Mutations in a nanobody directed at an Activator of Hsp90 ATPase homologue

The nanobody covered a mixed surface of strands, loops and part of a helix, where aromatic and aliphatic side chains lay among charged, mostly acidic ones. This surface belonged to the Activator of Hsp90 ATPase homologue 1/2-like C-terminal domain-containing protein from Pseudomonadota. Every structure was predicted and every binding outcome inferred from those models; nothing was measured.

Target sequence: MKIITETKIPAPLDVVWHAFNDPNDILQWDSCGEWHTITASNDLKVGGLLELRIESKVGKSGFDFAAIYTQVETNRLIEWRQMDDDRLIRVDFSENGTGTIVRQTFNADPTIPSNEERADWQGVLDNFGRYVTAKHNI

Starting nanobody (VHH, 116 residues): EVQLVESGGGLVQPGRSLTLSCAASGFDVDLFSMGWYRQAPGKQRELVAAIYKEEIKYADSVKGRFTISRDNAKNSIYLQMNSLRPEDTALYYCAASVAGYLVRYWGQGTQVTVSS

Predicted starting complex, target first:
Amino acid sequence: MKIITETKIPAPLDVVWHAFNDPNDILQWDSCGEWHTITASNDLKVGGLLELRIESKVGKSGFDFAAIYTQVETNRLIEWRQMDDDRLIRVDFSENGTGTIVRQTFNADPTIPSNEERADWQGVLDNFGRYVTAKHNI
Amino acid sequence: EVQLVESGGGLVQPGRSLTLSCAASGFDVDLFSMGWYRQAPGKQRELVAAIYKEEIKYADSVKGRFTISRDNAKNSIYLQMNSLRPEDTALYYCAASVAGYLVRYWGQGTQVTVSS
């Protein structure tokens, strides 16, 4: 089963692209429910690694995330998979009027109710959109 | 660091029971989606049972025979396997996932063999 999340951001595509991929920006917006990213590095090229340290907001639990990029087309799309899994995520960036649409597409995790998985991913994407909107309009 | 260690596998006769254990370290099992998968020779790995928050899910082939449980104090999950059949023979894996991220961790697996 495929999950699709999407948001429209009132900012130029290159601004949105940079904020999505820059490690310093990632630290500000990458938060999901009980989780937030505390370190990030991003080698944004095919075969490059995205590496995050993600920790519980309430203290003691955490995990490392590592993914390898399988596609990178500046200002248009990225695709990666987690190093220890074969699940792919595709992120598409497109212009729409005076804003940018960001769309994420991936296969659902069978251990998680799909509506809850979609809601968590959409929540992070909405956080991203709020972050870019606030930063760009200062 | 995330670690998952399975135990409790073995050789059993059809109709008997086994309990598998998965001890987790480096994270709290109640914050992750936890699952048991199995892989029989020449087959793809398949989900057997999962526990996420208050929700439990089973594969149709094991429903009514297997029970997943979680013990937060021991930071472990279990799979109680009753009425075992030869087709349950497989390498059983514990897995942990996080909603909102494409991340899944695997244990090394524990072999279950059901034969007379």

Residues were numbered sequentially along each chain, not by an antibody scheme. In the starting model, the binder's CDR1 rested on target W35 and F63, while CDR2 and nearby framework residues met the target loop from P110 to P113. CDR3 reached across target residues including I54, F65, R87 and W121. A script chose the mutations, and each mutant was made from the running best and compared with it.

(1) L31M, in CDR1, was predicted to improve binding. The leucine had lain against target W35; methionine kept that contact and also reached target E34. Its longer, more flexible side chain may have followed this edge of the site more closely. The mutation was carried forward.

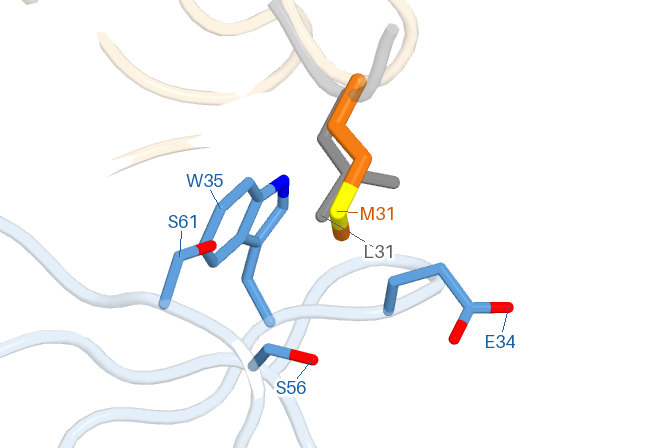
Binder L31M with target E34, W35, S56 and S61, showing the old side chain in gray, the new one in orange and target residues in blue. These views use one predicted model apiece and draw its polar contacts as dashes; only those that persist from model to model count as bonds in the text.

(2) F32Y/E55R scored below the running best and was dropped. In CDR1, phenylalanine had touched target W35 and F63, whereas tyrosine retained only W35. In CDR2, arginine replaced a like-charge approach to target E116 with a salt bridge and leaned on target P113. The poorer aromatic packing may have outweighed the better charge match, but this mutant did not separate the two.

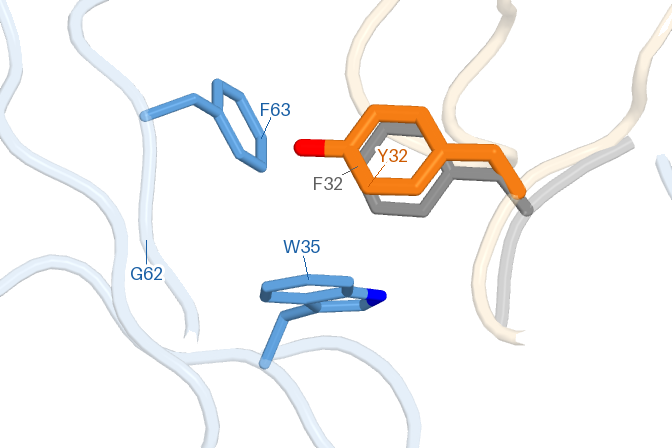
Binder F32Y beside target W35, G62 and F63.

(3) D30S/A99S was favored by the calculation. Binder position 30, in CDR1, had no persistent target contact before or after. In CDR3, A99 had only grazed target I112 and D120, while serine settled against both and hydrogen-bonded to D120. Elsewhere, binder S97 and W106 gained hydrogen bonds to target T111 and D85, respectively. A small hydroxyl donor suits a neighboring carboxylate, although neither mutation was tested alone. Both joined L31M in the running best.

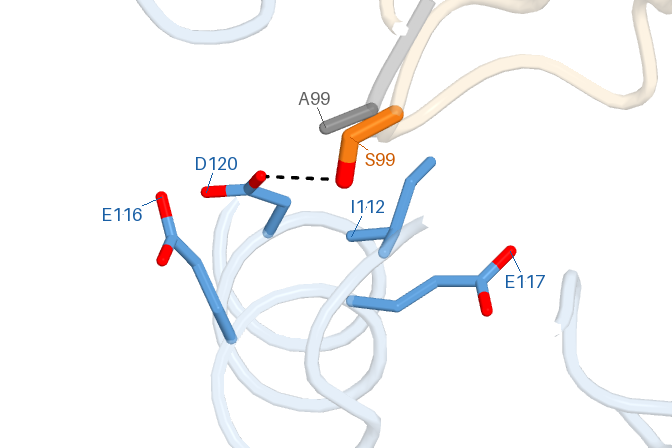
Binder A99S with target I112, E116, E117 and D120.

(4) K57M/S97K scored far below the running best. Binder K57, in CDR2, had hydrogen-bonded to the backbone of target P110, and S97, in CDR3, to target D109 and T111. The mutant could not be placed reliably on the target, so its contacts were unknown. Methionine lacks the lysine's donor group, and lysine may have been too long to replace the serine; either could have been responsible.

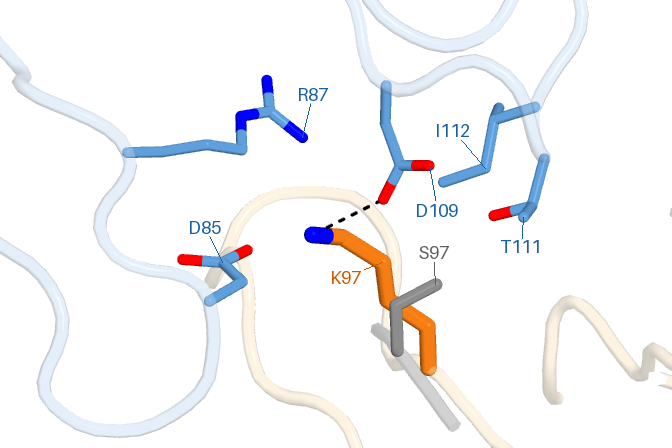
Binder S97K with target D85, R87, D109, T111 and I112.

(5) S99N made the modelled interaction much weaker. Like serine, asparagine touched target I112 and hydrogen-bonded to target D120, and it added a bond to the backbone of target E116. Farther away, binder R104 lost its packing against target D85, and binder W106 its hydrogen bond to that residue. Accommodating the larger side chain may have disturbed the rest of CDR3, though the local contacts did not explain so large a decline.

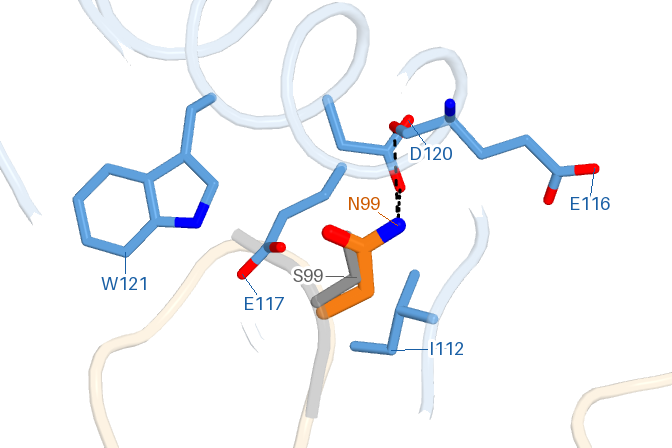
Binder S99N among target I112, E116, E117, D120 and W121.

(6) S99V was expected to reduce affinity sharply. Valine still lay against target I112 and D120 but could not hydrogen-bond to the carboxylate, and binder S97 lost its bond to target T111. A branched, nonpolar group was probably a poor substitute for a small hydroxyl beside this acidic stretch of helix.

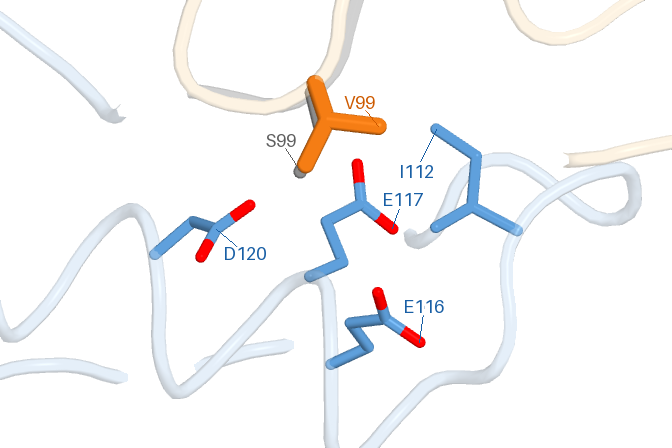
Binder S99V next to target I112, E116, E117 and D120.

(7) A50L/Y101F was strongly disfavored by the calculation. In CDR2, leucine extended the alanine's contact with target T111 to I112 and P113. In CDR3, tyrosine had rested on target C32, W35 and I54, whereas phenylalanine met I54, F63 and F65. The nanobody shifted, separating binder F32 from target F63 and breaking a hydrogen bond from binder S33 to target T111. Either the added bulk or the missing hydroxyl could have caused the movement.

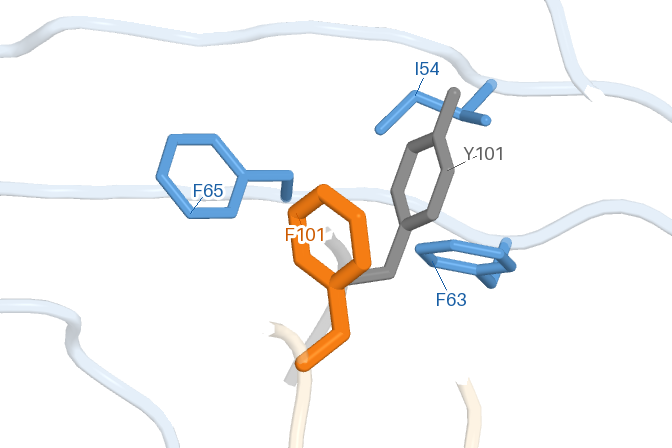
Binder Y101F with target I54, F63 and F65, the old binder superposed on the new pose.

(8) R104H, in CDR3, was predicted to impair binding. Arginine had formed salt bridges with target D85 and D86, despite lying near the positive target R87. Histidine kept the backbone hydrogen bond to target Q82 and made hydrogen bonds to target D85 and D109, but no salt bridges. These acidic loops appeared to prefer a full positive charge to a mostly neutral ring.

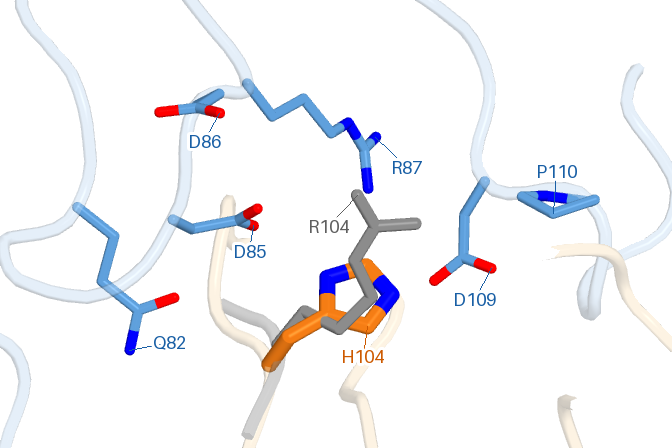
Binder R104H with target Q82, D85, D86, R87 and D109.

(9) With L102E, the modelled interaction became far weaker. This CDR3 leucine had nestled among target R87, L88, I89, F106 and W121, a largely hydrophobic pocket. Glutamate lay instead against target D84 and D85, and the binder changed position, losing contacts with target F63, P110 and T111. The cost of burying a carboxylate probably kept it out of the pocket.

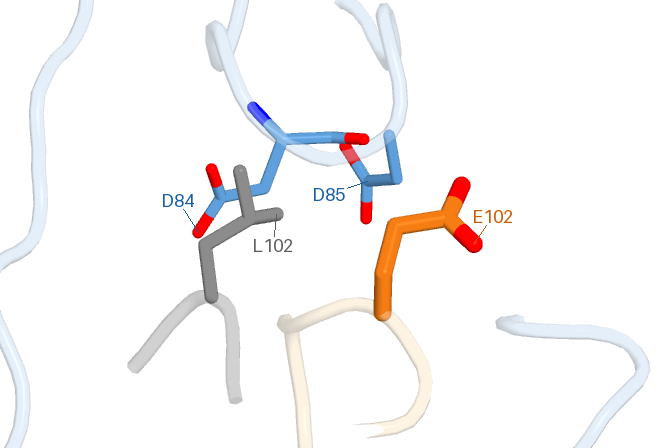
Binder L102E near target D84 and D85, with the old binder overlaid on the new pose.

(10) S97T/L102Q was expected to lower affinity greatly. Threonine kept the serine's hydrogen bond to target D109 and pressed against target I112, but lost the bond to target T111. Glutamine stayed beside target I89 and W121 and hydrogen-bonded to target R87, while giving up the leucine's contacts with L88 and F106. A polar amide in a nonpolar pocket was a plausible cause, although S97T may have contributed.

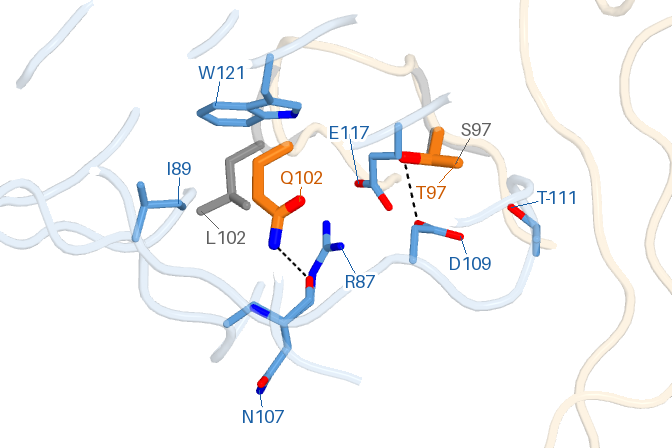
Binder S97T/L102Q with target R87, I89, D109, T111 and W121.

(11) F32Y, this time alone, scored far below the running best. As in mutant 2, the ring kept target W35 and lost target F63, suggesting that this aromatic patch did not accommodate the added hydroxyl. The milder decline in mutant 2 might have reflected compensation by E55R, but the two mutants were built on different backgrounds.

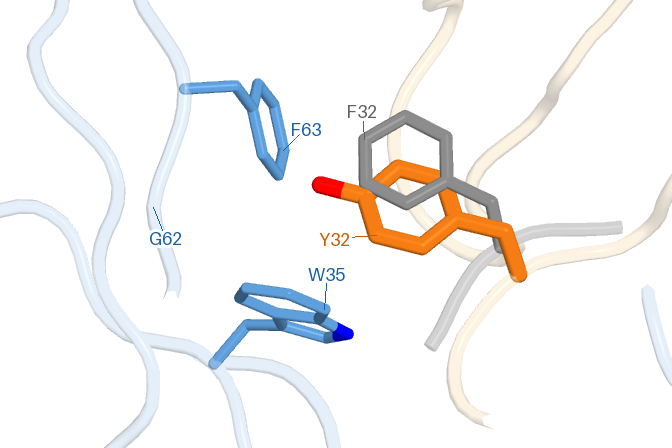
Binder F32Y with target W35, G62 and F63.

(12) G35L, at the end of CDR1, was heavily disfavored by the calculation. The glycine had made only glancing contact with target T111, and with leucine no dependable arrangement of the complex emerged. A branched hydrocarbon side chain may have obstructed the seat of that polar target residue, but there were no new contacts to confirm this.

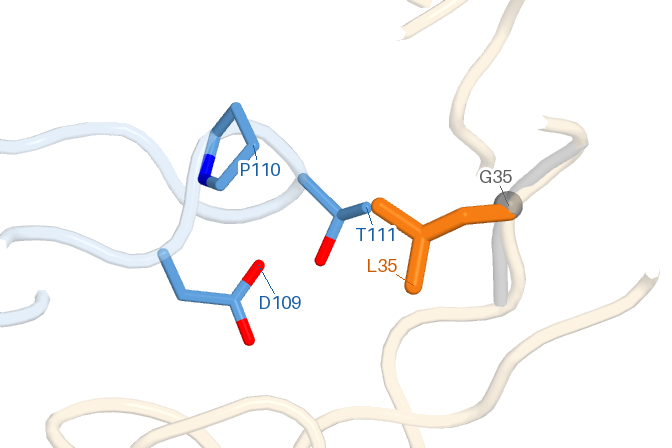
Binder G35L superposed on the earlier design's pose, with target D109, P110 and T111.

(13) S99K/L102N was predicted to impair binding severely. Lysine replaced the serine's hydrogen bond with salt bridges to target E116 and D120. Asparagine hydrogen-bonded to target R87 and, through its backbone, to target Q82, but lacked the leucine's contacts with target L88 and F106. The new polar interactions apparently could not offset poorer filling of the pocket, extra bulk at binder position 99, or both.

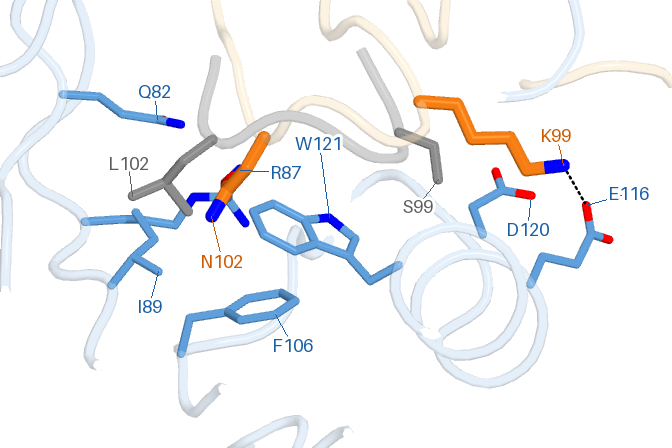
Binder S99K/L102N among target Q82, R87, I89, F106, E116, D120 and W121.

(14) L102A weakened the modelled interaction. Alanine gave up the leucine's pocket contacts and merely brushed target Q82, D84 and D85. This truncation supported a role for hydrophobic filling at that site. The decline was smaller than with L102E, suggesting that a negative charge near the target's aspartates added to the cost of vacating the pocket.

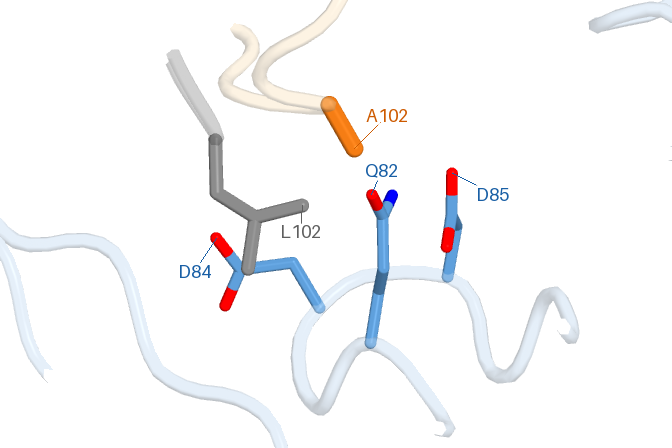
Binder L102A with target Q82, D84 and D85, the old binder aligned to the new pose.

(15) G35Q/G100M scored below the running best. Both glycines had scarcely met the target. Glutamine hydrogen-bonded to target T111, and methionine, in CDR3, lay against target C32, W35 and D120. However, binder framework residues Y37 and L47 lost contact with target P110, and Y37 also with T111. The added side chains may thus have won new contacts at the expense of existing ones, with the share of each unresolved.

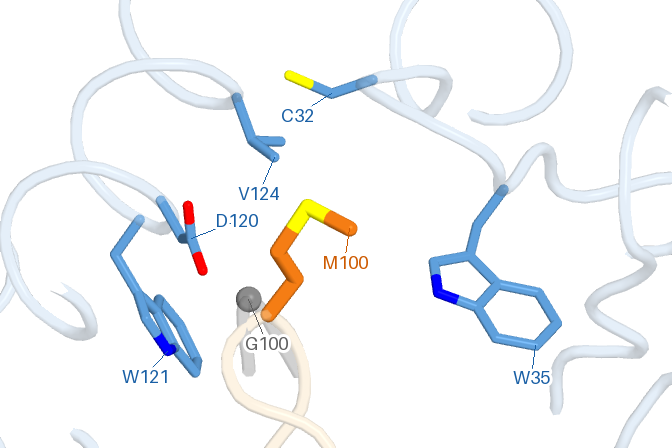
Binder G100M beside target C32, W35, D120, W121 and V124.

(16) S99N/G100L was expected to reduce affinity. Asparagine preserved the serine's contacts and added target E117. Leucine reached target C32, D120, W121 and V124, where glycine had offered little, while binder Y101 lost target C32. The decline was smaller than for S99N alone on the same background, so the leucine's packing may have compensated in part. G100L was not tested by itself.

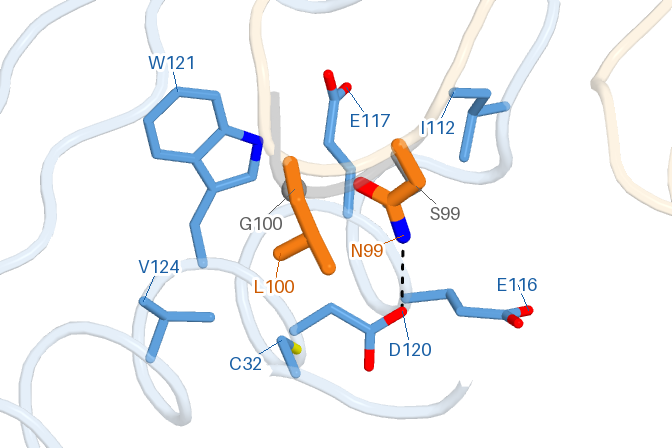
Binder S99N/G100L with target C32, I112, E117, D120, W121 and V124.

(17) The calculation strongly disfavored M31N/S99R. Methionine had rested on target W35 and S56, whereas asparagine made no lasting contact. Arginine formed salt bridges with target E116 and D120 but lost the serine's contact with target I112. Binder F32 also parted from target F63, and binder Y37 from target P110 and T111. Lost CDR1 packing and an oversized residue at binder position 99 were both plausible causes.

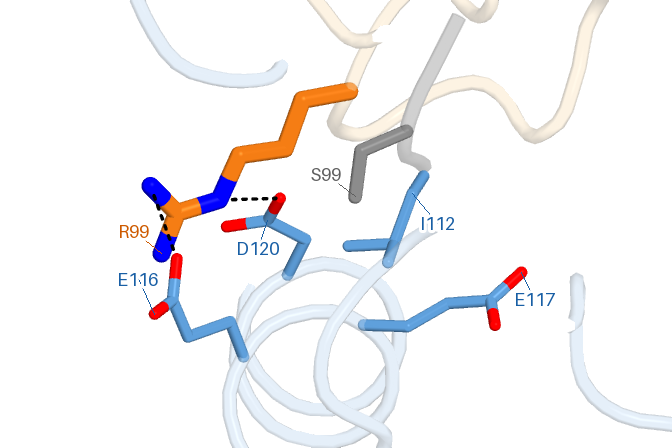
Binder S99R with target I112, E116, E117 and D120.

The best design overall was mutant 3, which carried D30S/L31M/A99S. It scored far above the starting nanobody, and its interface was predicted with confidence.

Final sequence: EVQLVESGGGLVQPGRSLTLSCAASGFDVSMFSMGWYRQAPGKQRELVAAIYKEEIKYADSVKGRFTISRDNAKNSIYLQMNSLRPEDTALYYCAASVSGYLVRYWGQGTQVTVSS

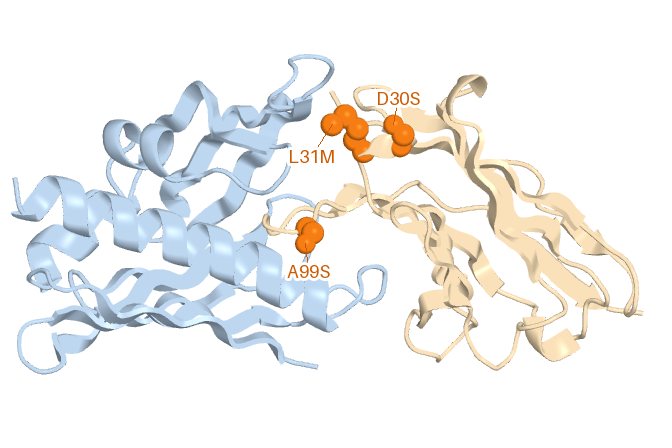
The whole final complex, with the target in pale blue, the binder in pale orange and the side chains that differ from the start as orange spheres.

The predictions favored a binder that met this target's nonpolar patches with nonpolar side chains. The clearest cases were binder L102, in the pocket around target I89, F106 and W121, and binder F32, against target W35 and F63. Methionine was preferred to leucine at binder position 31, also beside target W35. The acidic regions were best matched by binder R104 at target D85 and D86, and by the small hydroxyl of binder S99 at target D120. The target loop from D109 to P113 was held by binder S33, Y37, L47, A50, Y52, K57 and S97, although none of these was mutated alone.

The predictions argued against shortening binder L102 or making it polar, adding a hydroxyl to F32, removing the charge of R104, placing leucine at position 35, or going larger than serine at position 99. Extra hydrogen bonds and salt bridges often appeared in mutants that scored lower, so the models favored preserving the hydrophobic packing and the hold on the target loop over simply adding polar contacts.